# An antibody Fv against a dynein light chain

The starting design is an antibody Fv that sits on a dynein light chain from Neopterygii, mostly through its heavy-chain loops. Structures and outcomes here are all computational predictions, and none comes from an experiment.

Target: MAGTGEGKKEEADYKRLHSFPLIRHTDMPEEMRVETMELCVTACEKFATNNESAAKMIKESMDKKFGSSWHVVIGEGFGFEVTHEVKNLLYMFFGGSLAVCVWKCS

Starting design: VH: QVQLVQSGAEVKKPGASVKVSCKAFGYTSDLFLIHWVRQAPGQGLEWVGWIYWRNGAPRYAQKFQGRVTMTRDTSISTAYMELSRLRSDDTAVYYCARQDGPGISGLDSWGQGTMVTVSS VL: DIQMTQSPSSVSASVGDRVTIACQASQYDDIILNWYQQRPGKAPQLLIYAYSKLQSGVPSRFSGSGSGTDFTLTINSLQPEDFATYYCQQDYLGLLTFGGGTKLEIK

Modelled complex:
């Protein structure tokens, strides 16, 4: 698996398909939270080896559903601090270590 | 509203295994956990583990690691907990419980419990 | 090992009283704390999730508070149906631990 792009992609796909979301913090209303979580999970599963593509999918869908402007970061081992509109933040882990943070700030 | 209905009481001998089922009704999303929580007679609640409905990935309390297996069959909306190498101190009511949106809610729906008695 | 210390283990009170139950987590800033009620012979029921949020259908006489590692369930103006056992439960990154329980008895 290690040493080839195909092996790395296959391992990442398997990990993502056997991963679970774990909400760290959110102030979203329940319906919005569920929709946003489903979107984040779907994007991370679809783009298991490409966090930029997953983030783009999430941002574009959130802009469409809930109005602009949404922002998304996906990655491991970083800290962040953001200003966001009240009731428009969701921060979750996916697969134990992948941070996914989605917020609105106009 | 989610409902959880569990299999009936079991009587087992030490060293045997038990498999308890939990059928879920009324859910619309597969992004939930089914937890298993047990309660020995006259005692408190003890978390055994959970299974993630969407992909079947489990997580077990360290105490039960190596003796418990959690599975689910989405075609019949049923979760299972199997506990092996039973001991008398495994005698308890075993509850399944649902957590909507992992990490943000508590266990908001509970099954009725399944009494498992382990005796010589 | 993650532990929850819940106190008192039992309390006697009268209808109309105010009762406070405490929980102390052994764990980090990354915990979520929930509270459950269990009536005799019944499965537990969620009362409060995420420290202070009331579950749907739970009377407003129940409240949760606290931060860090110290948390409190308060029941104002006890009713006859409130005599039950109460459990706190910590959720640390998907690992659950229950407190030992507090049996609330009629005086």
């Amino acid at each position: 698996m290690a040493g080839t792009g195909e092996g790395k992609k296959e391992e990442a796909d398997y990990k993502r398909l056997h991963s679970f979301p774990l909400i760290r913090h959110t102030d979203m209303p329940e319906e919005m939270r569920v929709e946003t979580m489903e979107l984040c999970v779907t994007a991370c599963e679809k783009f298991a080896t490409n966090n930029e593509s997953a983030a783009k999918m999430i941002k574009e869908s959130m802009d469409k559903k809930f109005g602009s402007s949404w922002h998304v970061v996906i990655g491991e081992g970083f800290g962040f601090e953001v200003t966001h509109e009240v009731k428009n933040l969701l921060y979750m882990f996916f697969g134990g270590s992948l941070a996914v943070c989605v917020w609105k700030c106009s | 509203q989610v409902q959880l209905v569990q299999s009936g009481a079991e009587v087992k001998k030490p060293g045997a295994s038990v498999k308890v089922s939990c059928k879920a009704f009324g859910y619309t999303s597969d992004l939930f956990l089914i937890h298993w929580v047990r309660q020995a007679p006259g005692q408190g609640l003890e978390w055994v583990g959970w299974i993630y409905w969407r992909n079947g990935a489990p997580r077990y309390a360290q105490k039960f690691q190596g003796r418990v297996t959690m599975t689910r069959d989405t075609s019949i909306s049923t979760a299972y907990m199997e506990l092996s190498r039973l001991r008398s101190d495994d005698t308890a009511v075993y509850y399944c419980a649902r957590q909507d949106g992992p990490g943000i809610s508590g266990l908001d729906s509970w099954g009725q419990g399944t009494m498992v008695t382990v005796s010589s | 090992d993650i532990q929850m210390t819940q106190s008192p283990s039992s309390v006697s009170a009268s209808v109309g009283d105010r009762v406070t139950i405490a929980c102390q987590a052994s764990q980090y800033d990354d915990i979520i704390l929930n509270w459950y009620q269990q009536r005799p012979g019944k499965a537990p029921q969620l009362l409060i999730y995420a420290y202070s949020k009331l579950q749907s259908g739970v009377p407003s006489r129940f409240s949760g508070s606290g931060s860090g590692t110290d948390f409190t369930l308060t029941i104002n103006s006890l009713q006859p149906e409130d005599f039950a056992t109460y459990y706190c439960q910590q959720d640390y990154l998907g690992l659950l631990t229950f407190g030992g329980g507090t049996k609330l008895e009629i005086k």

HC and LC mark the antibody's heavy and light chains, and residues without a prefix belong to the target. Numbering runs sequentially along each chain and follows no antibody scheme.

One side of the site is a helix. HC S29 hydrogen-bonds to E38, HC L31 lies against M37, E38 and V41, and HC R54 crosses V41 to form a salt bridge with E45.

The other side is a loop running into a strand. HC W50 meets F20, HC Y52 covers S19 to P21, and HC N55 hydrogen-bonds to the backbone of L17 to S19. HC P102 rests on P21 and shares a backbone hydrogen bond with I23, while HC I104 touches I23 and R33. LC L93 contacts L22, and LC D30 pairs with R24.

Each candidate is made from, and compared with, the best design so far, called the reference.

## CDR-H3 and the helix face

HC D100->E + HC G103->A, both in CDR-H3, scores below the starting design. The aspartate sits near the like-charged E30, and glutamate preserves that mismatch. Alanine rests on I23, where glycine only grazed L22 and I23. Neither substitution can be blamed separately, and both are dropped.

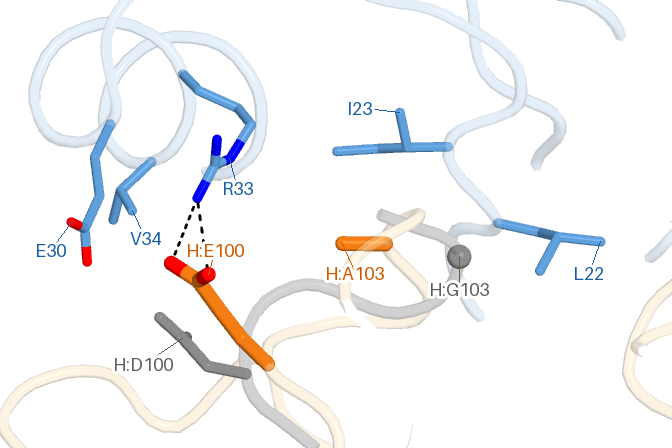
HC D100->E + HC G103->A near L22, I23, E30, R33 and V34, with old side chains gray, new ones orange and target residues blue. Here and below, any dashes link polar atoms that lie close in one sampled model; the description keeps to bonds found in a majority of the models.

HC S29->T, in CDR-H1, is predicted to be harmless, with no gain to justify keeping it. The hydrogen bond to E38 gives way to faint contact with V34 and E38, suggesting that this bond contributes little here.

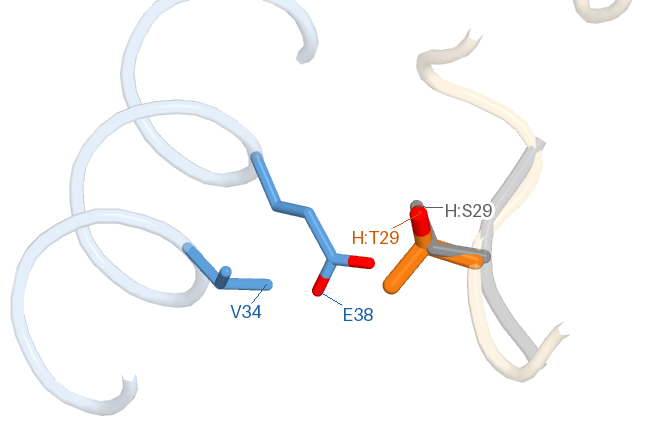
HC S29->T beside target V34 and E38.

## CDR-H2 between loop and helix

HC Y52->V + LC D30->N ranks far lower. In CDR-H2, valine reaches only F20, where tyrosine spanned S19 to P21. In CDR-L1, asparagine gives up the R24 salt bridge and meets target F93.

The whole pose shifts. New contacts form with H18, F20 and V34, but the hydrogen bonds to S19 and I23 disappear, as does the contact of LC L93 with L22. Losing the ring, the charge or both could be responsible.

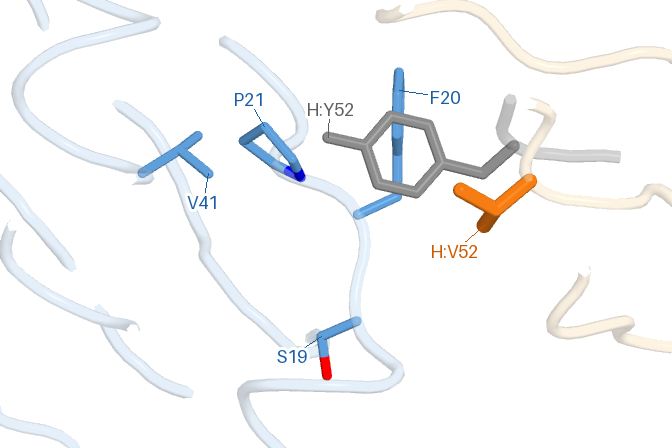
HC Y52->V with target S19, F20, P21 and V41.

HC R54->Q brings a large predicted loss. Arginine lays its long side chain over V41 and offers a positive charge to E45. With the shorter, neutral glutamine, the Fv cannot be placed reliably. Since nothing else changes, this arginine appears to anchor the complex, and it stays.

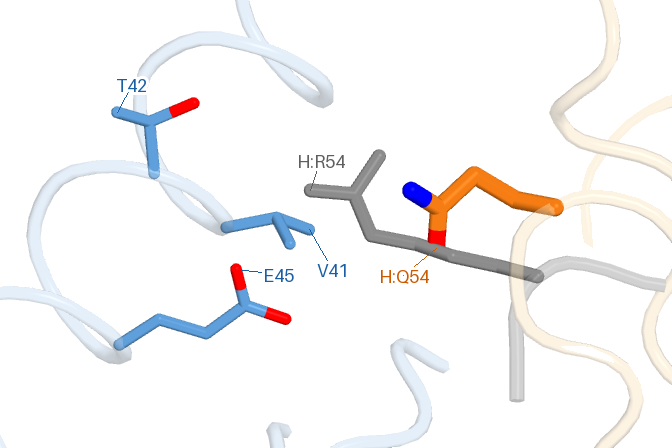
HC R54->Q facing target V41, T42 and E45.

## Around the heavy-chain loops

HC L107->V, in CDR-H3, is predicted to be helpful and gives a new reference. Neither side chain makes a lasting contact with the target, so the contacts do not explain the gain. An indirect effect on loop shape is possible.

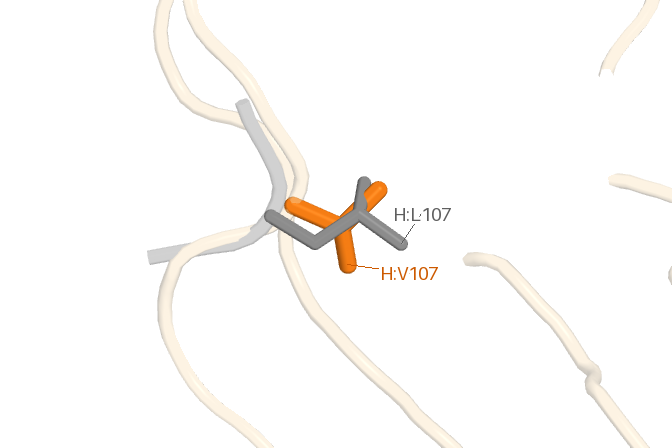
HC L107->V, with no target residue near enough to draw.

HC R59->I + HC G103->M scores far below this reference. The CDR-H2 arginine only brushes F20, and the glycine L22 and I23, yet the candidate has no dependable pose. Such light contacts do not account for the loss or show which substitution causes it.

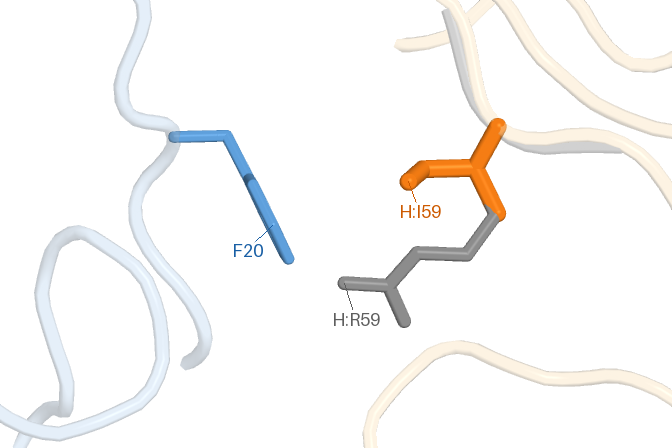
HC R59->I near target F20, with the variant laid onto the earlier design's pose.

HC L31->Y + HC Y52->Q + HC N55->H + HC G103->M is predicted to be very harmful. In the reference, the leucine covers M37, E38 and V41, the tyrosine covers F20 and P21, and the asparagine bonds to the backbone of L17 and S19. All are replaced while the glycine gains bulk, and no trustworthy pose emerges to help separate the effects.

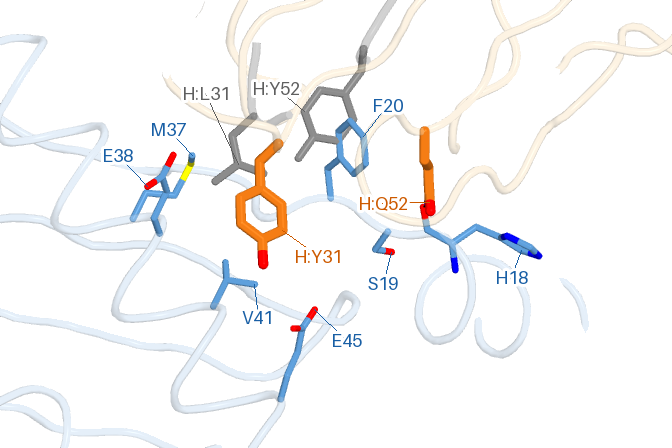
HC L31->Y + HC Y52->Q among target H18, S19, F20, M37, E38, V41 and E45.

HC L31->H + HC N55->E ranks far lower, again without a reliable placement. Histidine puts a polar ring where leucine met the hydrophobic M37 and V41. Glutamate lacks the amide with which asparagine can donate hydrogen bonds to the target backbone. Either change might be costly, and the reference stands.

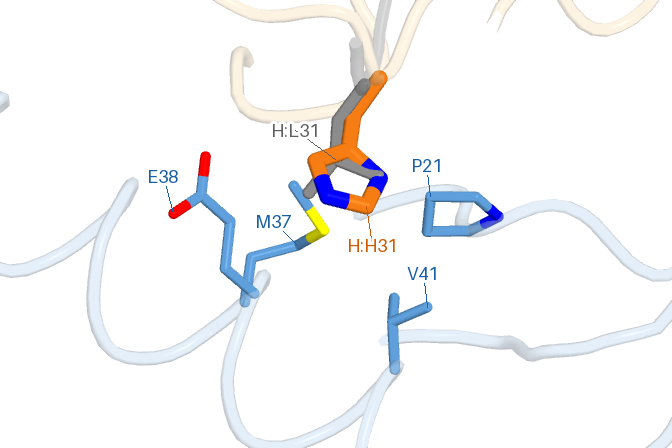
HC L31->H with target P21, M37, E38 and V41.

## CDR-H3 between strand and helix

HC G101->L + HC P102->T yields a predicted gain, and both are carried forward. Glycine merely skimmed R33, whereas leucine settles on P21. Threonine trades proline's backbone bond with I23 for a backbone hydrogen bond to R33 and contact with V34 and M37.

HC D100 also escapes its closeness to E30, although HC N55 loses its packing against L17 and HC I104 against R33. Better coverage of hydrophobic surface and less repulsion are plausible reasons, but the credit belongs to the pair.

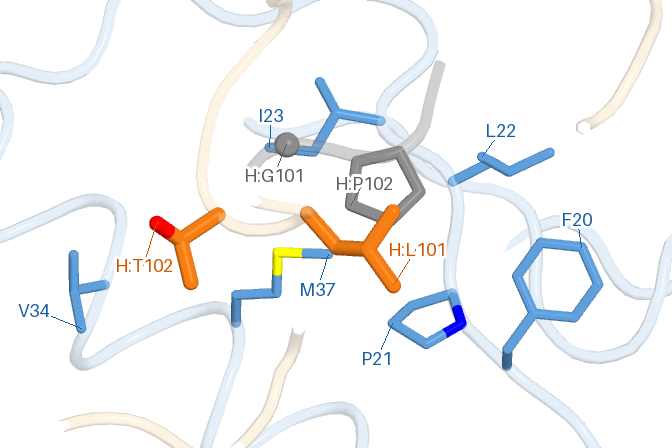
HC G101->L + HC P102->T near target F20 to I23, V34 and M37, with the old binder laid onto the new pose.

HC N55->K + HC L101->I scores below the updated reference. The asparagine, by now only grazing S19, becomes a lysine that forms a salt bridge with E45. Isoleucine touches F20 as well as P21, while HC Y52 loses S19. These mostly added contacts do not explain the loss: an extra salt bridge need not improve a design.

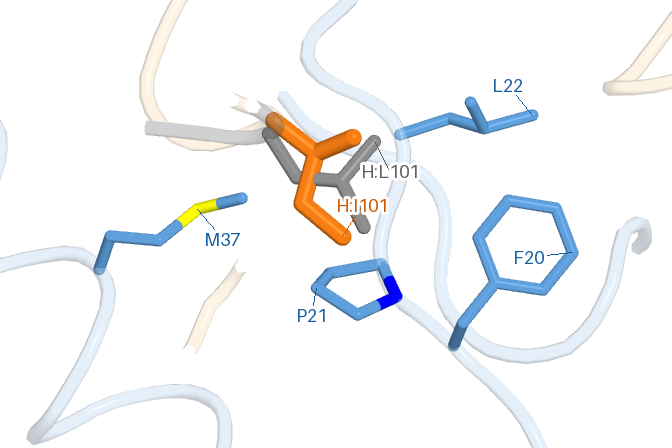
HC L101->I beside target F20, P21, L22 and M37.

HC L31->D + HC R59->K + HC L101->Q + LC G94->H produces a large predicted loss. Aspartate loses V41 and brings a negative charge close to E38. Glutamine only skims the area where leucine rested on P21, and lysine lacks arginine's faint touch on F20. In CDR-L3, histidine gains contact with F20 and L22. Repulsion and the removal of both leucines are likely causes, though neither is isolated.

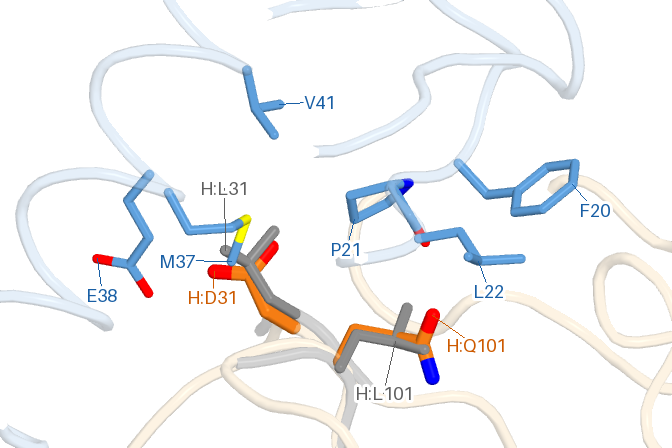
HC L31->D + HC L101->Q with target F20 to L22, M37, E38 and V41.

HC S29->T + HC L101->N ranks lower. Threonine retains the hydrogen bond to E38, while asparagine replaces leucine's packing against P21 with a bond to its backbone. A polar bond may be a poor exchange for covering the nonpolar proline ring.

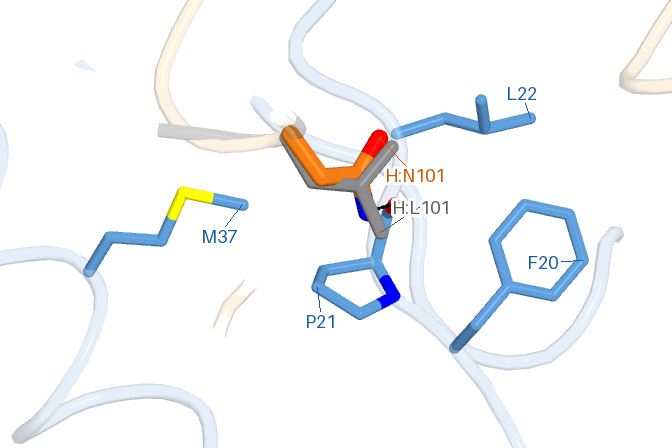
HC L101->N near target F20, P21, L22 and M37.

## The F20 loop and the neighbouring helix

HC Y52->W + HC G103->I ranks about level with the reference, which is retained. Tryptophan still covers F20 and P21 and hydrogen-bonds to the S19 backbone. Isoleucine, like glycine, hardly engages I23 and R33.

Elsewhere, HC L33 gains F20 and HC R54 bonds to T42, while HC L31 loses V41 and LC D30 loses its salt bridge. These changes may cancel, and another large aromatic seems acceptable at HC 52.

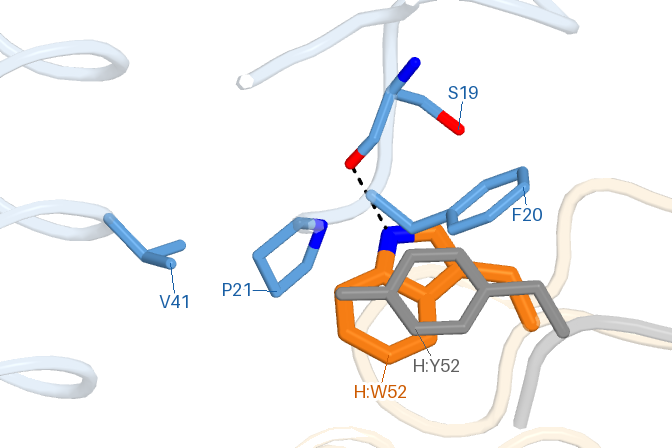
HC Y52->W with target S19, F20, P21 and V41.

HC S29->T, now alone on this reference, makes no appreciable predicted difference and is not adopted. The E38 hydrogen bond persists, and HC N55 gains one to the R16 backbone. This neutral result points to HC L101->N as the likely cause of the loss when the two were paired.

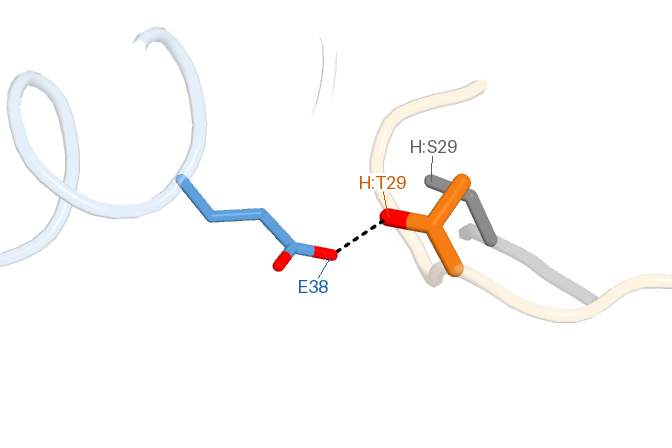
HC S29->T beside target E38.

HC R54->H + HC T102->Q + HC G103->F + LC G94->I is predicted to be harmful. Histidine hydrogen-bonds to E45 but lacks arginine's salt bridge and V41 contact. Glutamine stays on V34 and M37, bonding to the V34 backbone in place of R33. Phenylalanine reaches E30 and R33, and isoleucine reaches F20. HC Y52 loses S19, and LC D30 loses R24. Removing the arginine is a reasonable suspect, given the earlier glutamine result at HC 54.

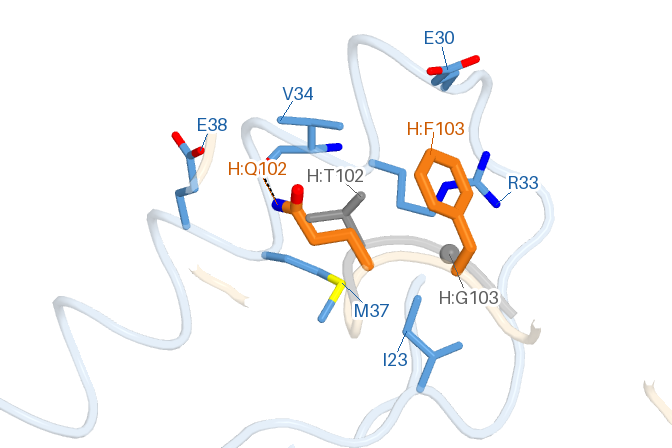
HC T102->Q + HC G103->F among target I23, E30, R33, V34, M37 and E38.

HC S29->T + HC A57->G + HC G103->A + LC G94->T scores above the reference and replaces it. HC T29 keeps the E38 bond and adds contact with V34. HC G57 lightly touches R16 and L17, where alanine had no lasting contact, and HC A103 remains marginal to I23 and R33. LC T94 rests on F20, whereas glycine only brushed L22.

HC N55 gains a bond to the R16 backbone, and HC Y52 loses S19. Added packing and a more flexible CDR-H2 may both contribute, but no single substitution can claim the gain.

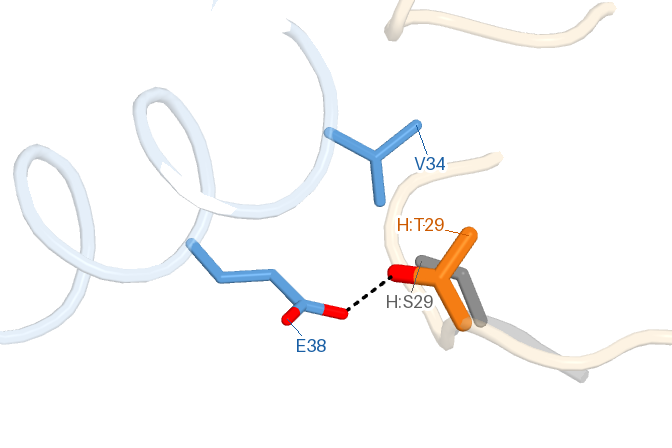
HC S29->T with target V34 and E38.

HC R54->Y + HC P58->A + LC D30->N + LC T94->N gives a predicted loss. Tyrosine keeps contact with V41 and E45 but offers a hydrogen bond in place of the salt bridge. Alanine scarcely reaches L17, on which proline rested. LC N30 lets go of R24, while LC N94 stays on F20.

HC Y52 also loses P21, HC N55 its R16 bond, and LC L93 its L22 contact. The missing charge pairs may matter, although the lost packing could too.

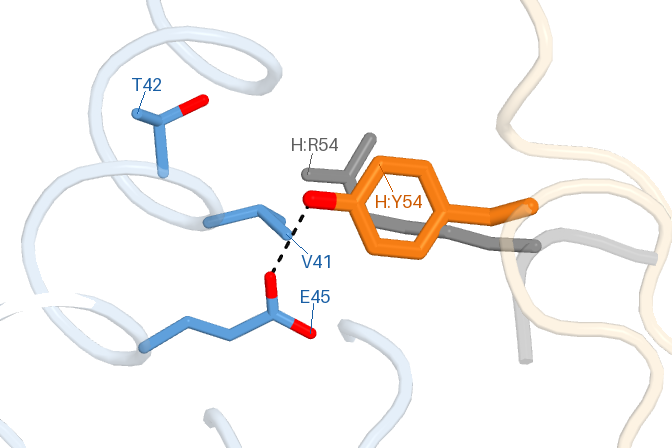
HC R54->Y facing target V41, T42 and E45.

## The interface as a whole

The best design carries HC S29->T + HC A57->G + HC G101->L + HC P102->T + HC G103->A + HC L107->V + LC G94->T. It ranks far higher than the start, and its interface is predicted with confidence.

Best design: VH: QVQLVQSGAEVKKPGASVKVSCKAFGYTTDLFLIHWVRQAPGQGLEWVGWIYWRNGGPRYAQKFQGRVTMTRDTSISTAYMELSRLRSDDTAVYYCARQDLTAISGVDSWGQGTMVTVSS VL: DIQMTQSPSSVSASVGDRVTIACQASQYDDIILNWYQQRPGKAPQLLIYAYSKLQSGVPSRFSGSGSGTDFTLTINSLQPEDFATYYCQQDYLTLLTFGGGTKLEIK

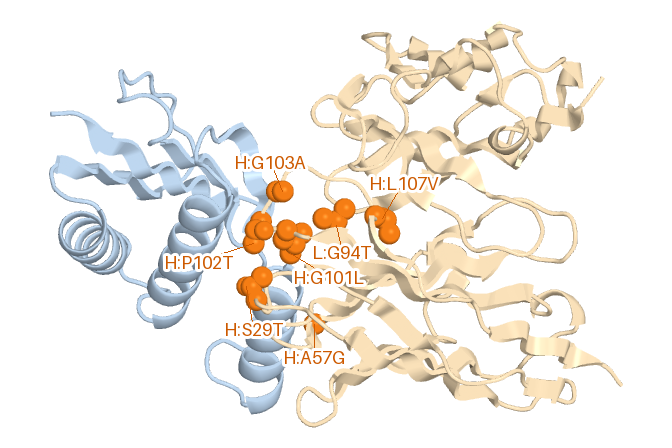
The whole final complex, with the target pale blue, the binder pale orange and side chains that differ from the start as orange spheres.

Along the helix, the predictions favor arginine at HC 54, spanning V41 and pairing with E45, and this preference has the most direct support. Evidence from combined substitutions favors leucine at HC 31 over M37 and V41, and threonine at HC 102 against V34 and M37. Either serine or threonine suits HC 29 beside E38.

On the loop and strand, they favor hydrophobic cover for F20 and P21, supplied by a large aromatic at HC 52 and leucine at HC 101, alongside LC T94 and the unvaried HC W50. HC N55 bonds to the target backbone, and HC I104 and LC L93 cover I23 and L22. LC D30 pairs with R24, though one candidate loses that bridge at no net cost. Away from the target, valine is preferred to leucine at HC 107.

The predictions argue against giving up the arginine at HC 54. With less certainty, because the substitutions come in groups, they also discourage polar or acidic residues at HC 31, polar ones at HC 101, a nonaromatic HC 52, replacement of HC N55 and methionine at HC 103.